Engineer: The target is a bacterial type II toxin-antitoxin system HicA family toxin: MSHRHKNKIEKLFTHPISNNVDVKKLLSALEHYGFEVDITKKHKAKLFYNEKEFVLALPHGDHLSKDEVVRLKHFLEEVGITPDSVE

The starting antibody Fv, numbered sequentially along each chain, is: VH: EVQLVESGAEVKKPGSSVKVSCKASGDTSNYYRISWVRQAPGQGLEWMGGINRFLGTTNYAQKFQGRVTITADESTSTAYMELSSLRSEDTAVYYCARESEGDYDESNRYEYLAVWGQGTTVTVSS VL: QSALTQPASVSGSLGQSVTISCTGSSSDIGGGSNVSWYQQHPGKAPNLMIYDSKRASGVSNRFSGSKSGNTASLTISGLQAEDEADYYCSSRQRFGHFVFGGGTKLTVL

Predicted complex (target, then binder):
Amino acid sequence: MSHRHKNKIEKLFTHPISNNVDVKKLLSALEHYGFEVDITKKHKAKLFYNEKEFVLALPHGDHLSKDEVVRLKHFLEEVGITPDSVE
Amino acid sequence: EVQLVESGAEVKKPGSSVKVSCKASGDTSNYYRISWVRQAPGQGLEWMGGINRFLGTTNYAQKFQGRVTITADESTSTAYMELSSLRSEDTAVYYCARESEGDYDESNRYEYLAVWGQGTTVTVSS
Amino acid sequence: QSALTQPASVSGSLGQSVTISCTGSSSDIGGGSNVSWYQQHPGKAPNLMIYDSKRASGVSNRFSGSKSGNTASLTISGLQAEDEADYYCSSRQRFGHFVFGGGTKLTVL
């Protein structure tokens, strides 16, 4: 279970940047690591962690755009959720 | 326009379980979390737990952890709350309620229970 | 297990105003958490009245909500007989938990 969640975080931090990240599985992994995730009628996910907030544009398909991956990766680094910091 | 309709009243013996259903109609989007709130006779409202139907993840009040299970069936737009090992103190009205969405443009979170079911009376007696 | 404190009861005469307080910690109220207010008549489900100081759809403008520091307030002006009910404040805590205040019985004299 934790390996699946960690794998989703690891995929986000690959080089080169990849958009092969299933958004629902990624969001479930973030909840596992202590995020709160709200889904809005405007097709966005609001992420909350340690009183910080991030808004993610949900894709029409199952995968984030590379631009959204970059934005999310930066936020995760800011709040300390990286492949090295999670189990 | 959205309505939540709960299953009918239940009479249960101590030690048994009850499963209450909550069917949504109208706007049945799975973006909205469903919460369960109970109210014992003459008492206040008590949040039991909820489900994020988009992700399929649940959260429970510590008091009920281990006795409550909340699930959802997206094909029927129905959420379920099951409470096990019933005691007389579990006699209450059980409400389902739908959280409104968060508003992306607001500085604060808008998390409140906007739509309520009619309540399901569960009586636990021997 | 709520840290939200409400008076057990308040009363007011027809046509007057009353204010119901809801006090919590900075994490429950003061730190930007949204407070909502619910009205419940006997035998009925709760009904959302106020969220984040806004009135829910169809709610009379006699109802208003405010927040200052760690205290949220529900004010009901022009009291009418039908306002006699139980009133609950609520806030959302971290990890999707909700907490309710103990409730306030409003008596209209």

Analyst: All structures and outcomes here are predicted rather than measured, so real binding may differ.

Engineer: Does VH R33N + VH R109I + VL F95H cost us anything in binding?

Analyst: Yes, a great deal of predicted binding is lost. In the parent, VH Arg33 hydrogen-bonds to the target's Val37 backbone and forms a salt bridge with its Asp38. VH Arg109 pairs with target Glu36 and Asp38, while VL Phe95 lies against target Gly34 and Glu36. The candidate has no reliable pose, plausibly because this acidic patch loses positive partners.

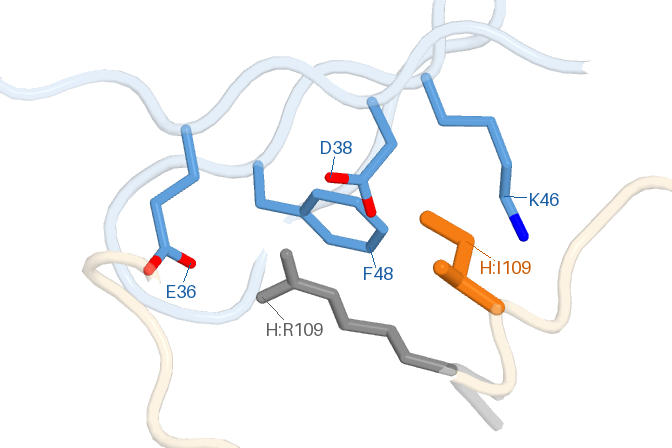
VH R109I overlaid on the parent's pose, with the old side chain gray, the new one orange and target Glu36, Asp38, Lys46 and Phe48 blue. Only one of the repeated predictions is pictured each time, with dashes for its possible hydrogen bonds; the description keeps to bonds found in a majority of the models.

Engineer: Is VH Y32W + VH E101L + VL R92K enhancing, neutral or detrimental for affinity?

Analyst: Detrimental, as modelled. VH Trp32 loses tyrosine's contact with target Lys41. VH Leu101 rests on target Ile39 but cannot make glutamate's hydrogen bond to the Lys41 backbone. VL Lys92 pairs with target Glu36 alone, whereas arginine's broader charged group also reaches Asp38.

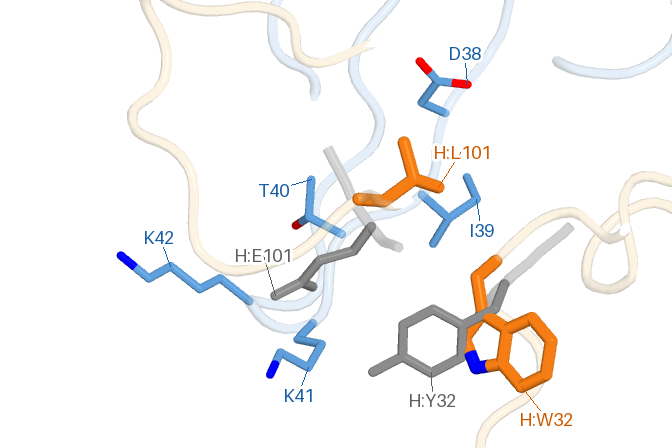
VH E101L and Y32W beside the target stretch from Asp38 to Lys42.

Engineer: Should VH Y31F + Y32P + F54L go into affinity maturation?

Analyst: No; it is expected to undermine binding severely, and its placement is uncertain. VH Phe31 lacks the hydroxyl that lets tyrosine bond to target His43. Proline may distort CDR-H1 beside target Lys41, and leucine may fill less of VH Phe54's space against target Lys24, Ile39 and Leu58.

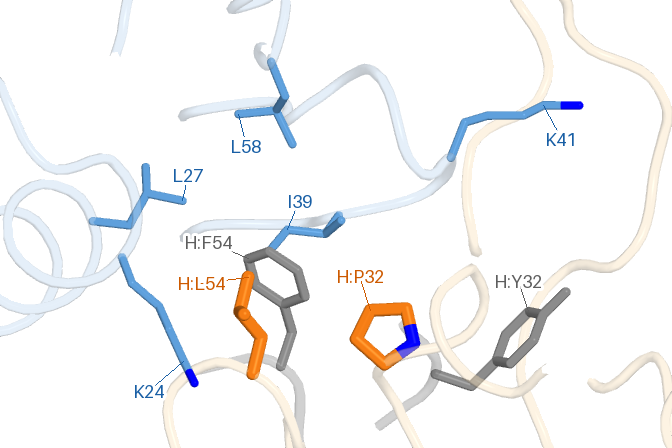
VH F54L and Y32P with target Lys24, Leu27, Ile39, Lys41 and Leu58.

Engineer: Is binding worse or better with VH Y32L + R33K + R109K?

Analyst: Worse, by prediction. Both lysines keep the salt bridges, but VH Lys33 drops the hydrogen bond to the target's Val37 backbone, and VH Leu32 loses contact with target Lys41. Preserving charge seems insufficient here.

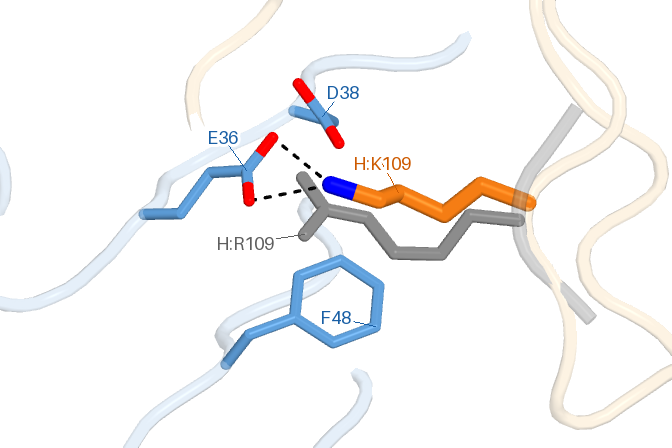
VH R109K with target Glu36, Asp38 and Phe48.

Engineer: Where does VH N52W + D103Q + R109W stand relative to the parent?

Analyst: Far behind in computed binding, with no dependable pose. Tryptophan may crowd the spot where VH Asn52 bonds to the target's Val37 backbone, and it cannot replace VH Arg109's salt bridges. VH Asp103 has no steady contact to lose.

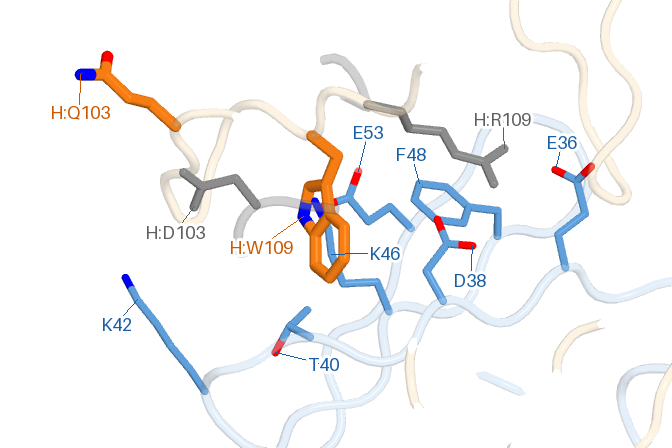
VH R109W and D103Q overlaid on the parent's pose, near target Glu36, Asp38, Lys42 and Phe48.

Engineer: Do we give up any binding with VH Y31H + VH R109H + VL R92N?

Analyst: Yes, the predicted loss is large, and the candidate cannot be placed confidently. Both replaced arginines pair with target Glu36 and Asp38, a role that asparagine and mostly neutral histidine probably cannot fill. VH His31 also offers a smaller ring where tyrosine covers target Ile39 to Lys41.

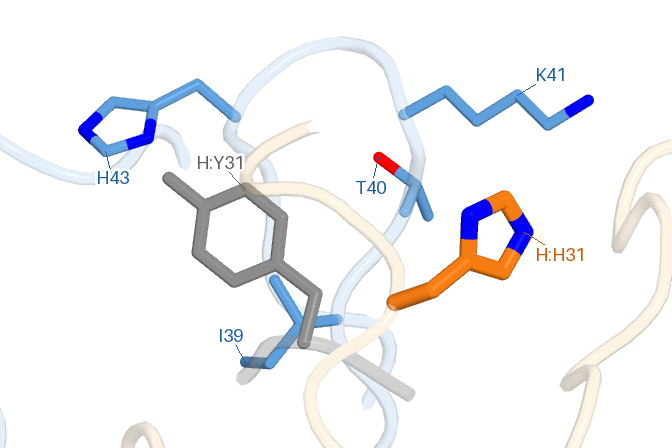
VH Y31H with target Ile39, Thr40, Lys41 and His43.

Engineer: How would you classify VH Y32W + L55V + T57I?

Analyst: Strongly detrimental to predicted affinity. In the parent's CDR-H2, VH Leu55 nestles against target Leu27, Glu31 and Val37, and VH Thr57 hydrogen-bonds to that glutamate. Valine is shorter, isoleucine has no hydroxyl, and tryptophan adds bulk near target Lys41. Without a trustworthy pose, these remain possible causes.

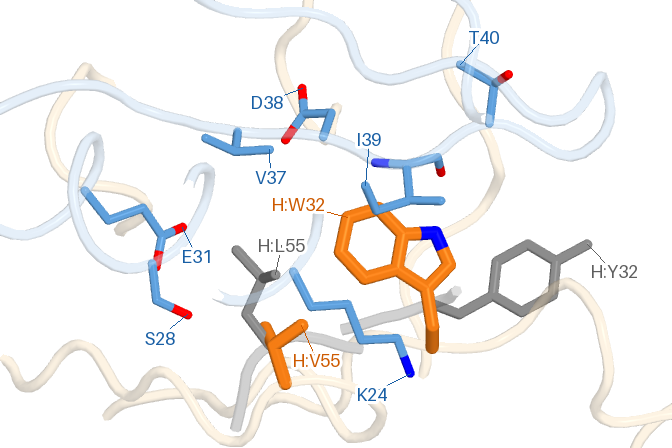
VH L55V and Y32W overlaid on the parent's pose, near target Lys24, Glu31, Val37 and Ile39.

Engineer: Is VH Y32H + F54G + R109D worth carrying forward?

Analyst: No; binding is expected to fall sharply, and no clear pose emerges. Glycine removes VH Phe54's hydrophobic ring, while VH Asp109 would face target Glu36 and Asp38, probably repelling them. The effect of VH His32 near target Lys41 cannot be separated out.

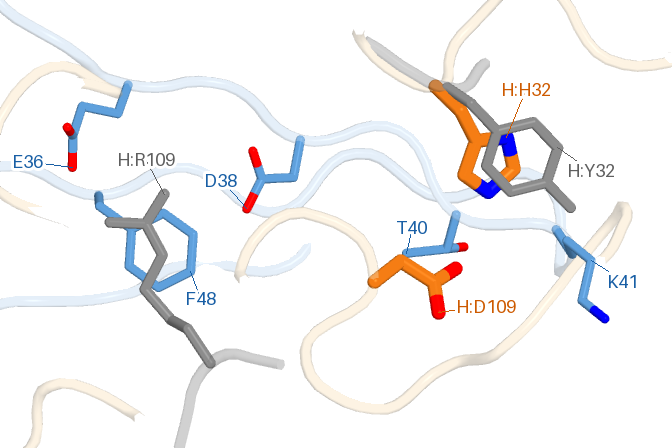
VH R109D and Y32H overlaid on the parent's pose, near target Glu36, Asp38, Thr40 and Lys41.

Engineer: Does binding get better or worse with VH Y31W + Y32F + Y104L?

Analyst: Worse, in the model. VH Trp31 still meets target Ile39 and Lys41 but loses Thr40 and the His43 hydrogen bond. VH Phe32 lets go of target Lys41, and VH Leu104 loses glancing contacts with target Thr40 and Lys46. Aromatic character alone seems unable to replace the CDR-H1 tyrosines.

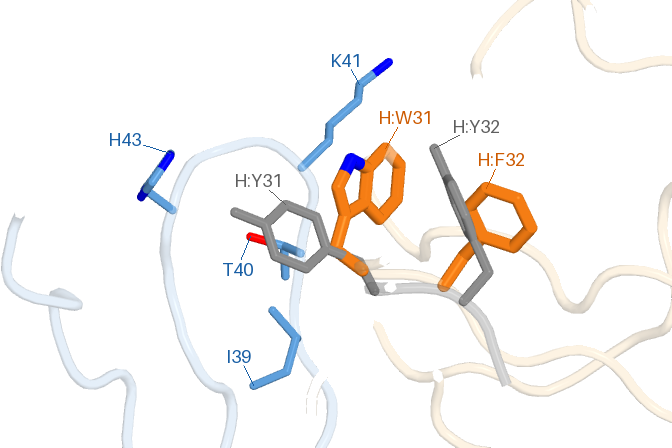
VH Y31W and Y32F with target Ile39, Thr40, Lys41 and His43.

Engineer: How does VH R33A + E101D + D103E compare with the parent?

Analyst: It falls far behind in predicted binding, with its pose unresolved. Alanine cannot make VH Arg33's bonds to target Val37 and Asp38, which is a likely cause. The other mutations keep their charge, though the shorter VH Asp101 might miss the target's Lys41 backbone.

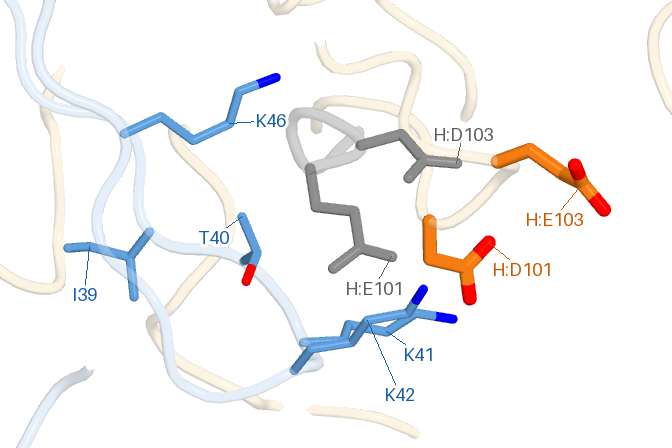
VH E101D and D103E overlaid on the parent's pose, near target Thr40, Lys41, Lys42 and Lys46.

Engineer: Is there a binding cost to VH R33L + VH E101Q + VL Q93N?

Analyst: Yes, a heavy one is predicted, without a credible pose. VH Gln101 could in principle still bond to the target's Lys41 backbone, and VL Gln93 only grazes target Glu36. Suspicion therefore falls on VH Leu33, a nonpolar side chain where target Asp38 had a charged partner.

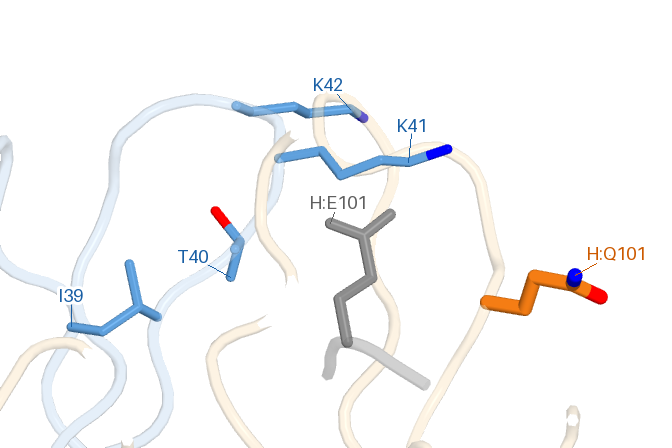
VH E101Q overlaid on the parent's pose, beside target Ile39 to Lys42.

Engineer: Classify VH T57S + Y104D + N108F: enhancing, neutral or detrimental?

Analyst: Enhancing, by prediction, so this candidate becomes the parent. VH Phe108 lies against target Lys46, where asparagine had no steady contact, and a ring suits lysine's hydrocarbon stem. VH Ser57 keeps the hydrogen bond to target Glu31, while VH Asp104 gives up only faint contacts. VL Arg94 also gains contact with target Phe48. The added packing may explain the gain.

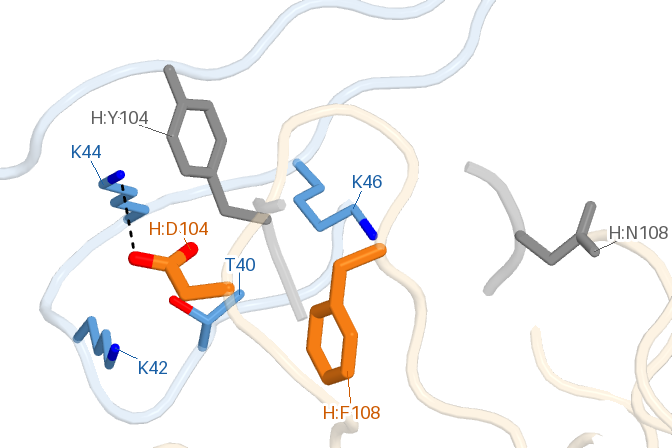
VH N108F and Y104D near target Thr40, Lys42, Lys44 and Lys46, with the old binder overlaid on the new pose.

Engineer: Should VH E101D + D104G + F108N join the maturation round?

Analyst: No; it is predicted to weaken binding. VH Asp101 touches target Thr40, as glutamate does in this parent, and VH Gly104 merely brushes target Lys42. VH Asn108 trades packing against target Lys46 for a backbone hydrogen bond, and VL Arg94 leaves target Phe48. The lost packing seems to outweigh a regained salt bridge between VH Arg109 and target Glu36.

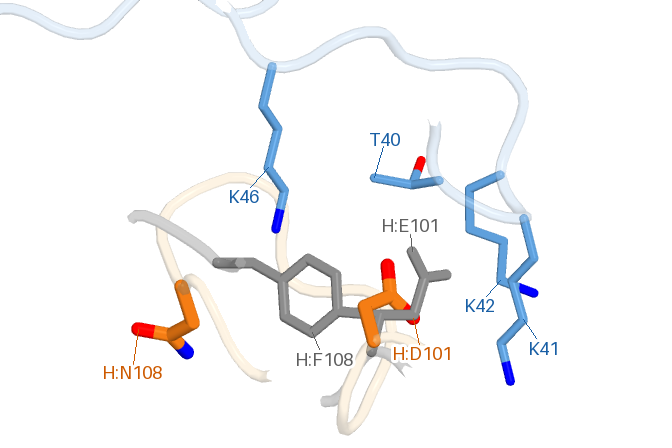
VH E101D and F108N with target Thr40, Lys41, Lys42 and Lys46.

Engineer: Is binding worse or better with VH E101D + G102E + E111F?

Analyst: Better, as computed, making this the new parent. VH Phe111 covers target Asp38 and Thr40, replacing a glutamate that had no steady contact and, in the starting design, sat near Asp38's like charge. VH Asp101 adds a salt bridge to target Lys46, while VH Glu102 finds no steady partner. VH Tyr32 gains contact with target Thr40 and hydrogen bonds to the Ile39 and Lys41 backbones. Since VH E101D also appears in losing candidates, the phenylalanine is a tempting explanation, but nothing isolates it.

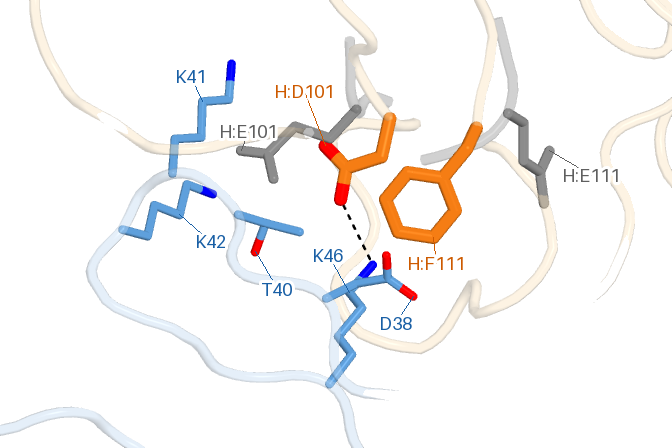
VH E101D and E111F with target Asp38, Thr40, Lys41, Lys42 and Lys46.

Engineer: Where does VH Y31V + N52I + F108Y stand against this parent?

Analyst: Behind it in expected binding. VH Val31 retains only target Ile39, and VH Ile52 cannot make asparagine's bond to the target's Val37 backbone. VH Tyr108 loses phenylalanine's contacts, which in this parent span target Lys46, Glu53, Phe54 and Val55; perhaps the hydroxyl fits poorly. VH Tyr32 also loses its new hydrogen bonds.

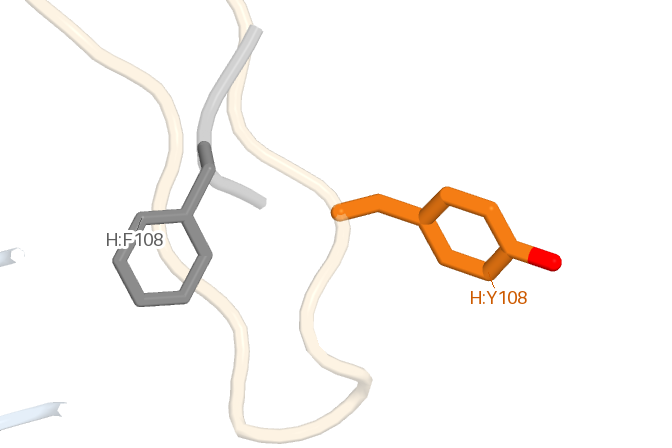
VH F108Y, with the old binder overlaid on the new pose and no target residue close enough to draw.

Engineer: Does VH S57T + F108N + L113M cost us any binding?

Analyst: Yes, the modelled loss is large. VH Asn108 abandons the patch around target Lys46 and Val55, VH Thr57 scarcely reaches target Glu31, and VH Tyr32 again loses its bonds to the target backbone. Neither leucine nor methionine at VH 113 has a steady target contact, so any effect there is probably indirect.

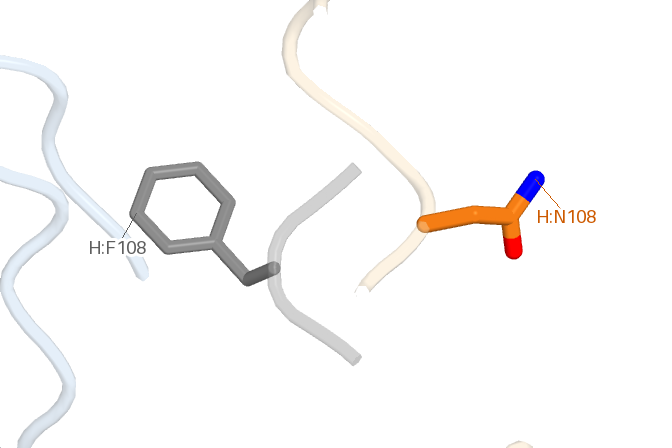
VH F108N, with the old binder overlaid on the new pose and no target residue within drawing range.

Engineer: How does VH Y31H + VH Y32F + VL R94N classify for affinity?

Analyst: Detrimental, by prediction. VH His31 loses tyrosine's hold on the target. VH Phe32 touches target Ile39 but makes neither hydrogen bond to the target backbone, suggesting a shifted loop as well as a missing hydroxyl. VL Asn94 leaves target Phe48 and only skims Glu36, and VH Asp101 loses its salt bridge to target Lys46.

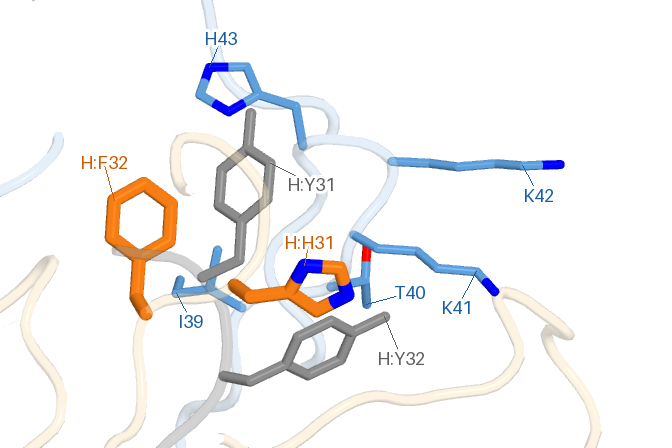
VH Y31H and Y32F beside the target stretch from Ile39 to His43.

Engineer: Which design is best overall?

Analyst: The one carrying VH T57S + E101D + G102E + Y104D + N108F + E111F, with VL unchanged. It is predicted to bind far better than the start, with a confidently modelled interface: VH: EVQLVESGAEVKKPGSSVKVSCKASGDTSNYYRISWVRQAPGQGLEWMGGINRFLGSTNYAQKFQGRVTITADESTSTAYMELSSLRSEDTAVYYCARESDEDDDESFRYFYLAVWGQGTTVTVSS VL: QSALTQPASVSGSLGQSVTISCTGSSSDIGGGSNVSWYQQHPGKAPNLMIYDSKRASGVSNRFSGSKSGNTASLTISGLQAEDEADYYCSSRQRFGHFVFGGGTKLTVL

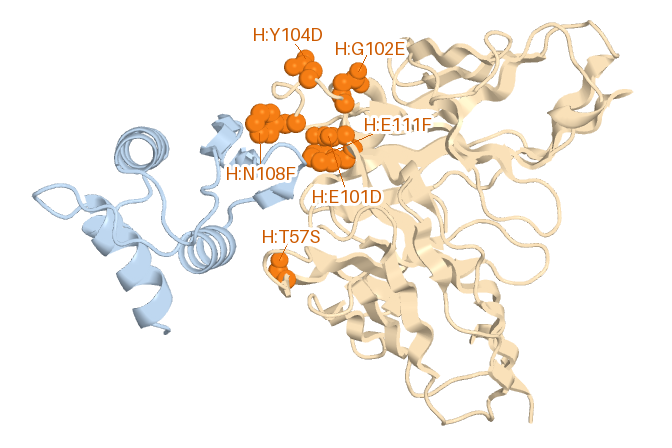
The whole final complex, with the target pale blue, the binder pale orange and the mutated side chains as orange spheres.

Engineer: What does this target want from a binder?

Analyst: The predictions favor arginines at VH 33 and VL 92 facing the target's acidic Glu36 and Asp38 patch, with VH Asn52 and VL Phe95 bonding to that strand's backbone. They favor tyrosines at VH 31 and 32, which combine packing and hydrogen bonds along target Ile39 to His43. Against the target helix, they favor hydrophobic VH Phe54 and Leu55, plus a small hydroxyl side chain at VH 57 for target Glu31.

In CDR-H3, both predicted gains include a new phenylalanine, at VH 108 or 111, lying against the target's strands. Aspartates at VH 101 and 103 pair with target Lys46 and Lys41 respectively, and VL Arg94 rests on target Phe48.

The predictions disfavor removing VH 33's charge, replacing the CDR-H1 tyrosines, shrinking the CDR-H2 hydrophobic residues or making VH 108 more polar. Every candidate replacing VH Arg109 also fares worse, although it has no steady contact in the final complex. Because the mutations come in groups, each single-position preference remains an inference.